# Binding the flank of a sugar O-acyltransferase helix

The surface this binder covers is one side of a helix and the loops beside it, a mix of hydrophobic side chains, exposed backbone and a few charges. It belongs to a sugar O-acyltransferase of the sialic acid O-acetyltransferase NeuD family, from Pseudomonadota.

Target sequence: MRIRSIFLVGAGGHGKVVLDALIRSDVAIDKICILDSNTALLGKELCGLKINIPIIQNGLEQGEFHIAIGNGKIRQNLYLQLLGIGSMPLSVIHPDAVVSRFSTIGLGSFIAARAIIAPAAEIGEGSIINHGAVVDHDCTVGSFSHVAPNVTLGGAVKVGARVLIGAGANILPNIKIGDDAVIGAGAVVLNDIAAGETYVGVPATSISRSNCD

Starting minibinder, 69 residues: MARTYQVRVFDFNGEELAKLEHTTDDPRRIIRRLLRFLNVLDIGRIVVREVDADGEPDPVTEIVERQAR

Modelled complex:
């Protein structure tokens, strides 16, 4: 297993973040293969490592993958493709993250430096808990969600799948956030949010198209 | 013996979550890999069709795996 290549998918800004975390976790650089689909990146490097194009490569079935792409729907799509090919998802937990032994973290998720995962928290597959975010006790974060830097989830918050919670948002305890919702940066969420809704501001209010129509 | 298959993955509402092509001698292995993560990935249906010489998926070769919610 330690001979396996790690296929890091996504050579953007988040790709740099995950690559740094892999190196800090003592993953040998020669085991890391950077993949992207953007042909404009052909011949370029991510932090000194060659970017390989396309994403579907020989060797994926014998290796592990991590999707370092911020958009949850895109991350889910790629996750399912690589899983179907027979690659195995790899979770990446920064050594400076604080993760309770009583929590669970789904395969392929990223836990950034200084993130806190409290007891009884459950993190779904392929999710991002970004720098300094706090997932308090008894929270659930659905698959392919992104809890951006410095977000605070109060106790027993339930976050659905493919949710984006913008940087610095504060979610009060016991709030439920439906699948595919978007929370604006710095928002203070006082009430449950239905699936697909977009909420912004302090206090957070809806700006979703269904509210405007 | 290995053949190329188009694989389409749908949620419980019929929305396409992913589409891929994969060459294998065992197309049901693709289904088994996806089903190992069934309850956490919102997979409602998987459709596998062999891709013909013109690159078109052939519905005669279709394998469908449906999940009850």
């Amino acid at each position: 297993m330690r001979i396996r290549s790690i296929f890091l998918v996504g050579a953007g800004g988040h790709g740099k973040v995950v690559l740094d975390a892999l190196i800090r976790s003592d993953v040998a650089i020669d085991k890391i293969c950077i993949l992207d689909s953007n042909t404009a990146l052909l011949g370029k490097e991510l932090c000194g490592l060659k970017i390989n194009i396309p994403i579907i490569q020989n060797g994926l079935e014998q290796g592990e993958f991590h999707i370092a792409i911020g958009n949850g729907k895109i991350r889910q799509n790629l996750y399912l493709q690589l899983l179907g090919i027979g690659s195995m998802p790899l979770s990446v937990i920064h050594p400076d993250a604080v993760v309770s032994r009583f929590s669970t973290i789904g395969l392929g998720s990223f836990i950034a430096a200084r993130a806190i995962i409290a007891p009884a928290a459950e993190i779904g597959e392929g999710s991002i808990i970004n720098h300094g975010a706090v997932v308090d006790h008894d929270c659930t974060v659905g698959s392919f969600s992104h809890v951006a830097p410095n977000v605070t989830l109060g106790g027993a918050v339930k976050v659905g799948a493919r949710v984006l919670i913008g940087a610095g948002a504060n979610i009060l305890p016991n709030i439920k956030i439906g699948d595919d919702a978007v929370i604006g940066a710095g928002a203070v969420v006082l009430n449950d949010i239905a699936a697909g809704e977009t909420y912004v501001g302090v206090p957070a209010t809806s700006i979703s198209r269904s509210n405007c129509d | 013996m290995a053949r190329t298959y188009q694989v389409r993955v749908f949620d419980f509402n019929g929305e396409e979550l992913a589409k891929l092509e994969h060459t294998t001698d065992d197309p049901r292995r693709i289904i088994r890999r996806l089903l190992r993560f069934l309850n956490v990935l919102d997979i409602g249906r998987i459709v596998v069709r062999e891709v013909d010489a013109d690159g078109e998926p052939d519905p005669v070769t279709e394998i469908v795996e449906r999940q009850a919610r």

The binder meets the target's helix around L80 and G84 with its second strand, its first helix and the loop that follows. Every structure and outcome here is a prediction model's view of the interface, not a laboratory measurement. Each step edits the best design so far.

## 1. R33→V/F37→L

How does R33→V/F37→L compare with the starting binder? It probably underperforms. The binder's R33 forms a salt bridge with target E61 and hydrogen bonds to the backbone of G84 and I85, while F37 rests on target L83, P89 and L107. The variant cannot be placed reliably, and the two edits' effects cannot be separated.

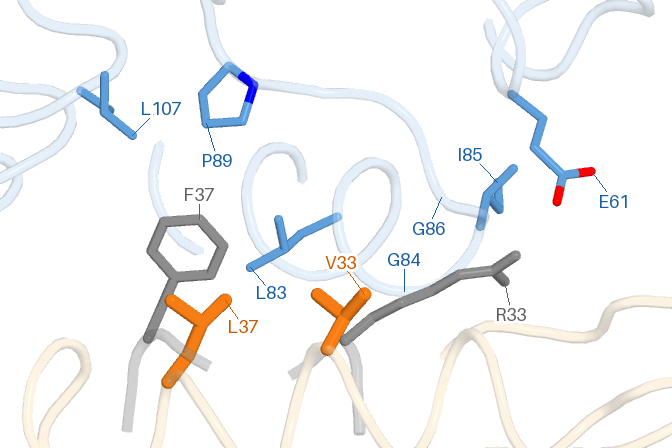
R33→V/F37→L laid onto the earlier pose, with old side chains gray, new ones orange and target residues, including E61, G84 and L107, blue. In every panel, a dashed line is a polar contact in that particular model; the description keeps to bonds found in a majority of the models.

## 2. R33→N

Does R33→N make the binder stick better? Yes, predicted binding improves. This helix position gives up target E61 and I85 but keeps its hydrogen bond to the G84 backbone. Glycine leaves backbone accessible, so a short amide may fit comfortably here. The edit is carried forward.

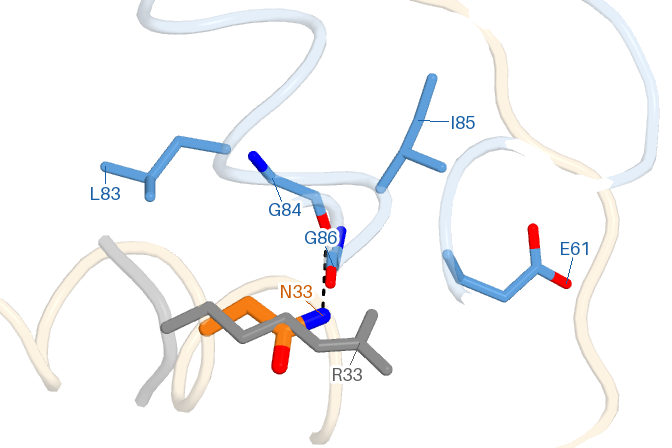
R33→N with target E61, G84 and I85.

## 3. L34→A/L41→F

Is L34→A/L41→F a gain, a loss or a wash? A large predicted loss. The binder's helix residue L34 covers target L80, L83 and G84, and its loop residue L41 touches target F144. Alanine may leave a hollow, or phenylalanine may crowd the loop; no dependable pose emerges to tell us which.

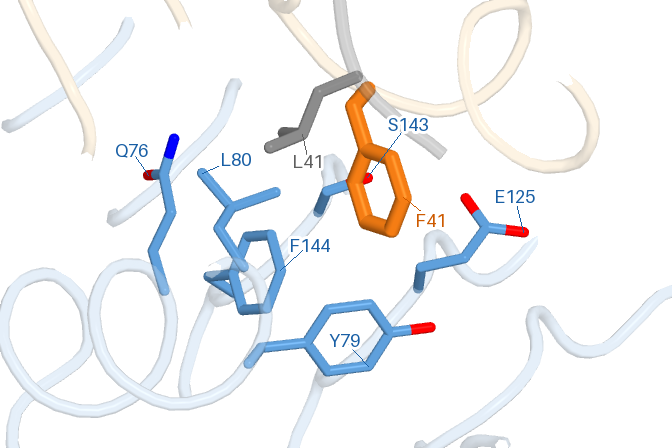
L41→F near target Y79, L80 and F144.

## 4. L34→D/F37→Y

What would you anticipate from L34→D/F37→Y? A steep decline in predicted binding. Aspartate brings a charge to where leucine meets target L80 and L83, and tyrosine adds a hydroxyl to the ring lying on target L83 and L107. Burying either could be costly, though the model settles on no clear arrangement.

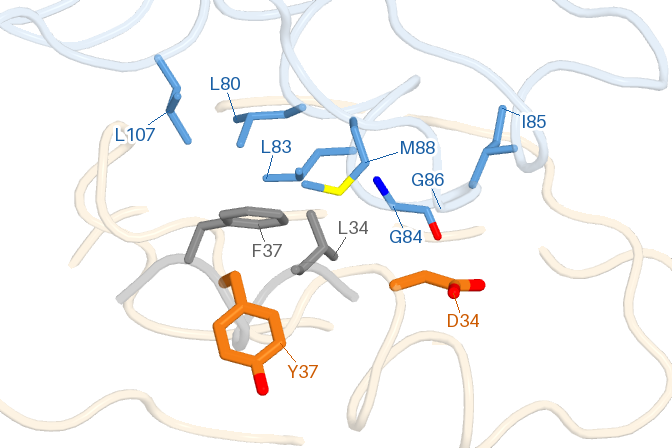
L34→D/F37→Y laid onto the earlier pose, near target L80, L83 and L107.

## 5. L41→N

Does L41→N increase binding, decrease it or leave it unchanged? Predicted binding decreases sharply. The leucine that touches target F144 becomes a polar amide, and the binder's placement turns uncertain. Asparagine may favor a different loop shape, but that is only an inference.

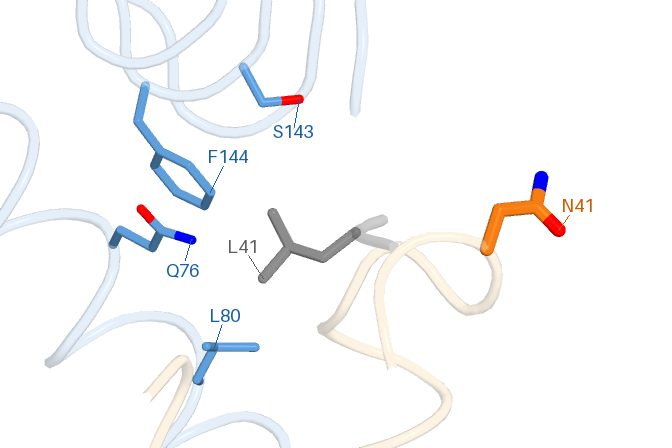
L41→N laid onto the earlier pose, near target L80 and F144.

## 6. N33→E

How does N33→E fare against the best design so far? It probably falls far short. Asparagine can donate a hydrogen bond to the backbone of target G84, whereas charged glutamate cannot. That may be why no convincing complex is modelled.

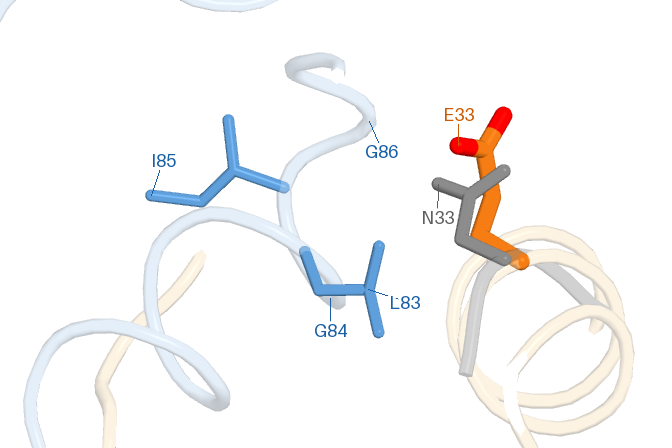
N33→E laid onto the earlier pose, beside target L83 through G86.

## 7. L20→K

Does L20→K tighten the binder's hold? No, predicted binding is much worse. L20, on the binder's strand, lies against target Q81 and I85. The variant has no trustworthy pose, perhaps because a charged side chain replaces that nonpolar packing poorly.

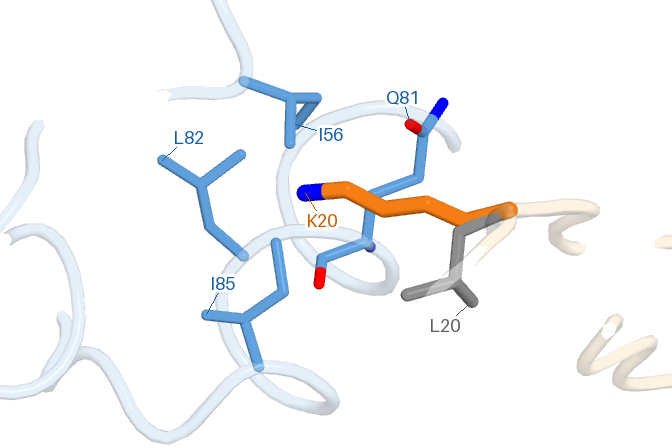
L20→K laid onto the earlier pose, near target Q81 and I85.

## 8. L41→P

Gain, loss or wash for L41→P? A predicted gain, and it is kept. Proline makes no lasting target contact, so leucine's contact with target F144 appears dispensable. Nearby, binder D42 gains a salt bridge with target R162, while binder V40 leaves target E125. Proline restricts the backbone and may hold a useful loop shape that asparagine does not.

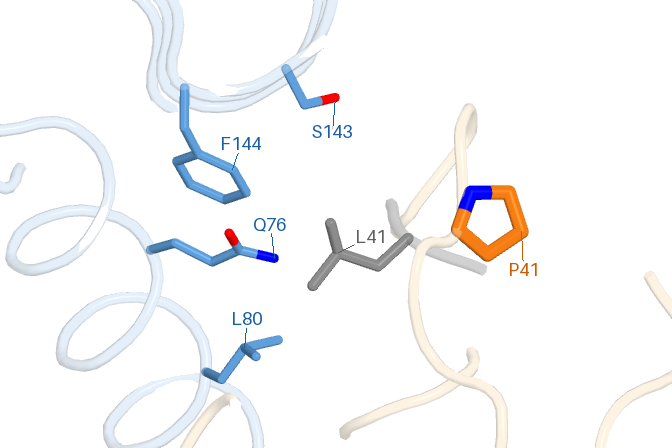
L41→P with target S143 and F144.

## 9. K19→T

What should we expect of K19→T? Essentially no change in predicted binding. On the binder's strand, lysine only grazes target N77 and Q81, and threonine only grazes N77. Binder L17 shifts its backbone hydrogen bond from target N77 to Q76 without evident benefit. Lysine stays.

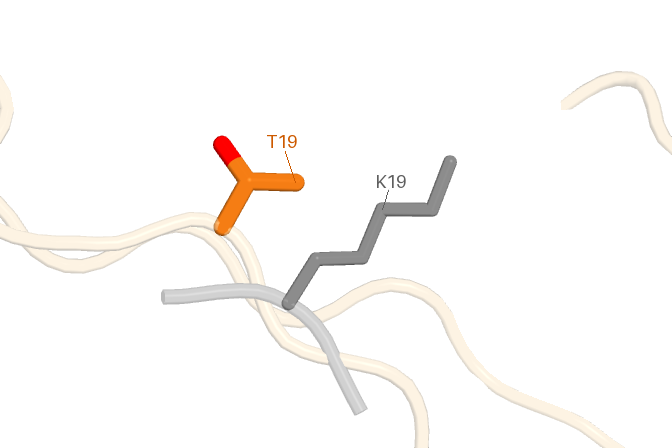
K19→T, with no target residue close enough to draw.

## 10. N33→Q

Is binding higher, lower or unchanged with N33→Q? It is predicted to be far lower. Glutamine keeps the amide but adds a methylene, and the model can no longer place the binder with confidence. The fit against target G84 and G86 seems to depend on geometry as well as chemistry.

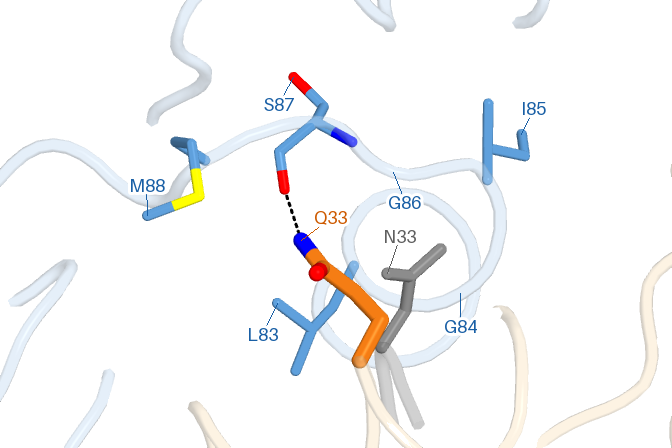
N33→Q beside target L83 through M88.

## 11. L20→F

How does L20→F measure up to the best design so far? It probably outperforms it. At this point leucine touches only target Q81, whereas the larger ring also reaches L80. The backbone of binder L17 switches its hydrogen bond from target N77 to Q76, and that of binder K19 takes up N77. A better seated strand may outweigh the loss of binder D42's salt bridge to target R162. The edit is carried forward.

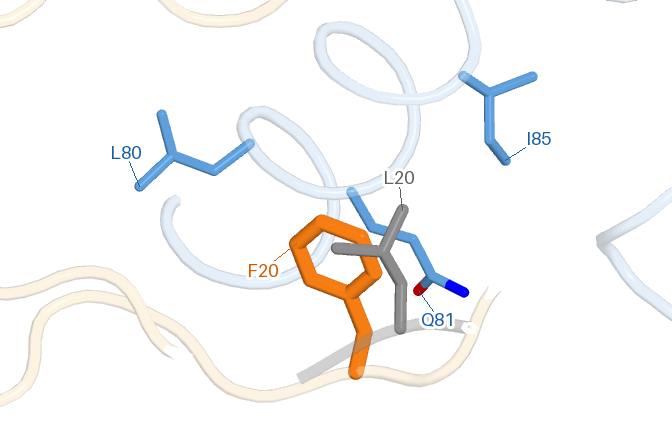
L20→F with target L80, Q81 and I85.

## 12. L38→P/V60→S

Does L38→P/V60→S help the binder stick? Yes, modelled binding improves, and both edits are kept. The contacts do not explain it: binder L38 merely brushes target E125, and V60 and both new residues make no consistent contact. Neither loop edit can be credited alone.

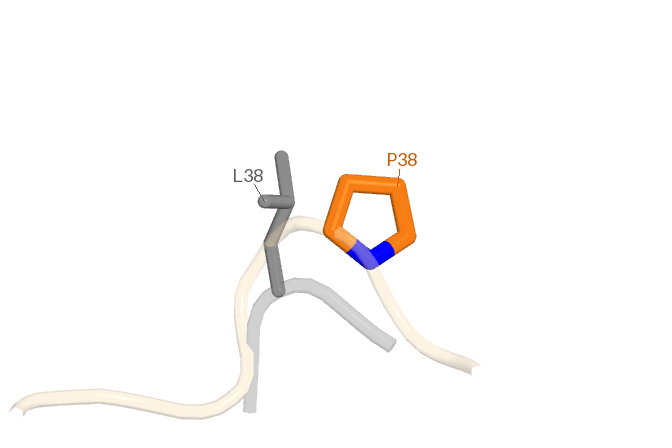
L38→P, with no target residue near enough to show.

## 13. L34→T/F37→R

Would you call L34→T/F37→R a gain, a loss or a wash? A heavy loss, by prediction. Threonine only skims target L80 and G84, where leucine sits firmly. Arginine keeps target L83 and L107 and adds a salt bridge to E125, but loses phenylalanine's contacts with M88 and P89. The new charge pair apparently cannot repay the packing lost across the two positions.

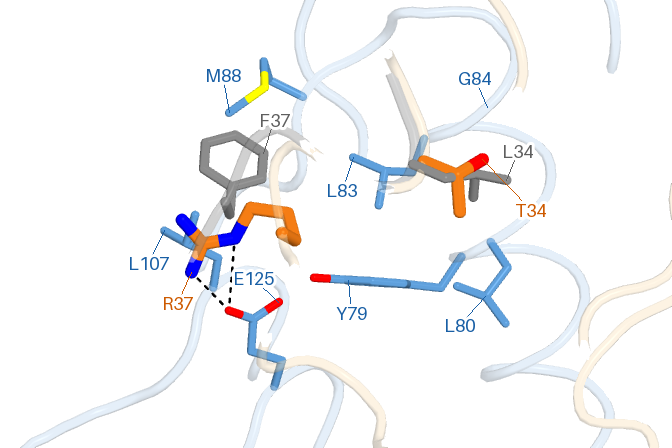
L34→T/F37→R among target L80, L83, L107 and E125.

## 14. K19→L

What outcome do you foresee for K19→L? Essentially no computed change. Both residues hydrogen bond to target N77 through the binder's backbone, which is probably why the side chain matters so little. The edit is not kept.

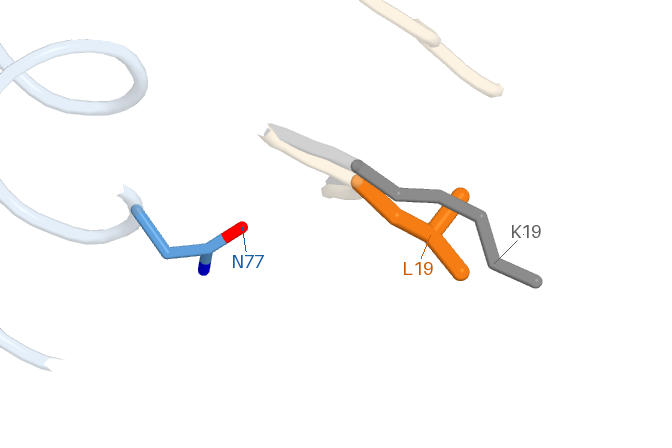
K19→L beside target N77.

## 15. F37→I

Does F37→I raise binding, lower it or leave it alone? Predicted binding is about unchanged. Isoleucine loses target M88 but still covers L83, P89 and L107, suggesting that this hydrophobic patch does not require an aromatic ring. Phenylalanine stays.

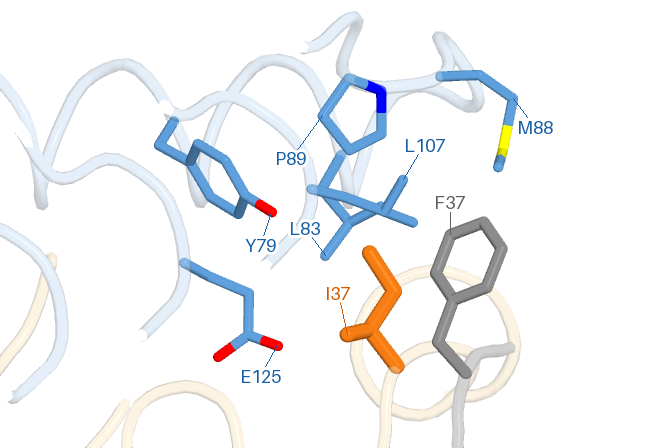
F37→I with target L83, M88, P89 and L107.

## 16. N39→D

Where does N39→D stand against the best design so far? It probably matches it. Either loop residue makes only glancing contact with target E125, so the added negative charge may be too exposed to matter. Asparagine remains.

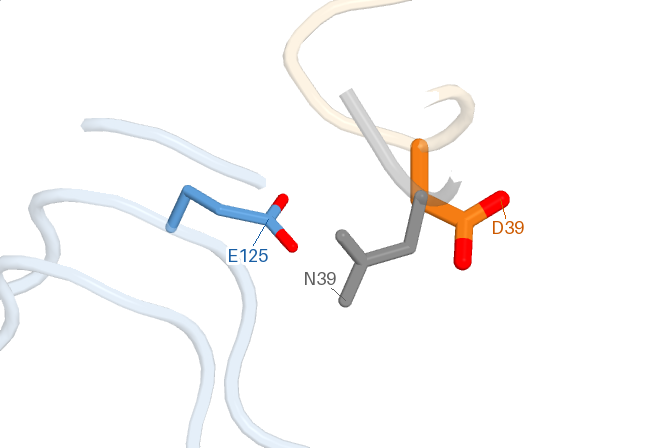
N39→D near target E125.

## 17. L17→M

Does L17→M give a better grip? No, predicted binding stays roughly where it is. On the binder's strand, methionine preserves the backbone hydrogen bond and packing with target Q76 and also reaches L80. The extra contact brings no clear advantage, so leucine stays.

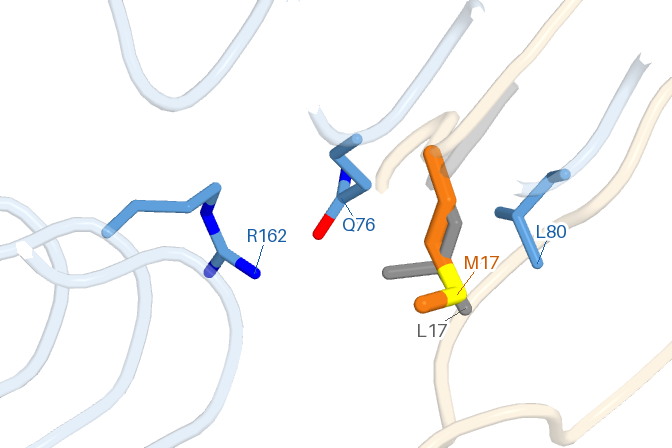
L17→M with target Q76, L80 and R162.

## What this target wants

The best design overall comes from step 12. It carries L20→F/R33→N/L38→P/L41→P/V60→S and is predicted to bind far better than the start, with a confidently modelled interface.

Final sequence: MARTYQVRVFDFNGEELAKFEHTTDDPRRIIRNLLRFPNVPDIGRIVVREVDADGEPDPSTEIVERQAR

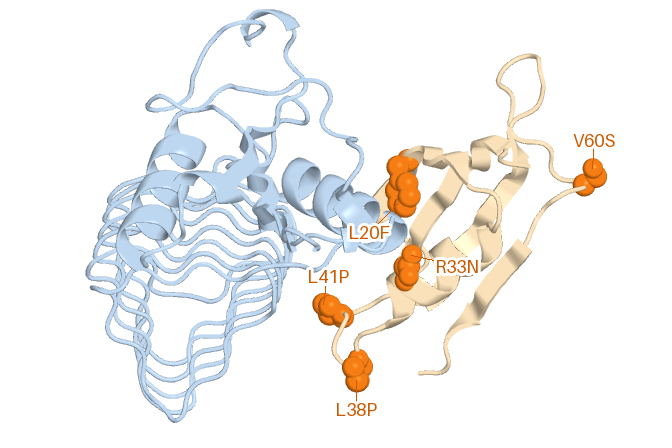
The final complex, with the target pale blue, the binder pale orange and side chains that differ from the start as orange spheres.

The predictions favor a binder strand whose backbone, at 17 and 19, hydrogen bonds to target Q76 and N77, with some freedom in those side chains. Binder position 20 does best with a large nonpolar residue against target L80 and Q81.

On the binder's helix, they favor asparagine at 33 against the backbone of target G84. Binder R36, never edited, also bonds to target backbone at L83 and S87. Leucine at 34 covers target L80 and G84 and looks worth preserving, although it is never changed alone. Phenylalanine or isoleucine at 37 suits the target's L83, P89 and L107 patch. Proline is favored at 41, perhaps for loop shape, while proline at 38 is supported only together with serine at 60.

The predictions argue against lysine at binder position 20, glutamate or glutamine at 33, asparagine at 41, and paired edits that make 34 small or polar. They favor close packing and backbone hydrogen bonds over salt bridges, which the final interface does without.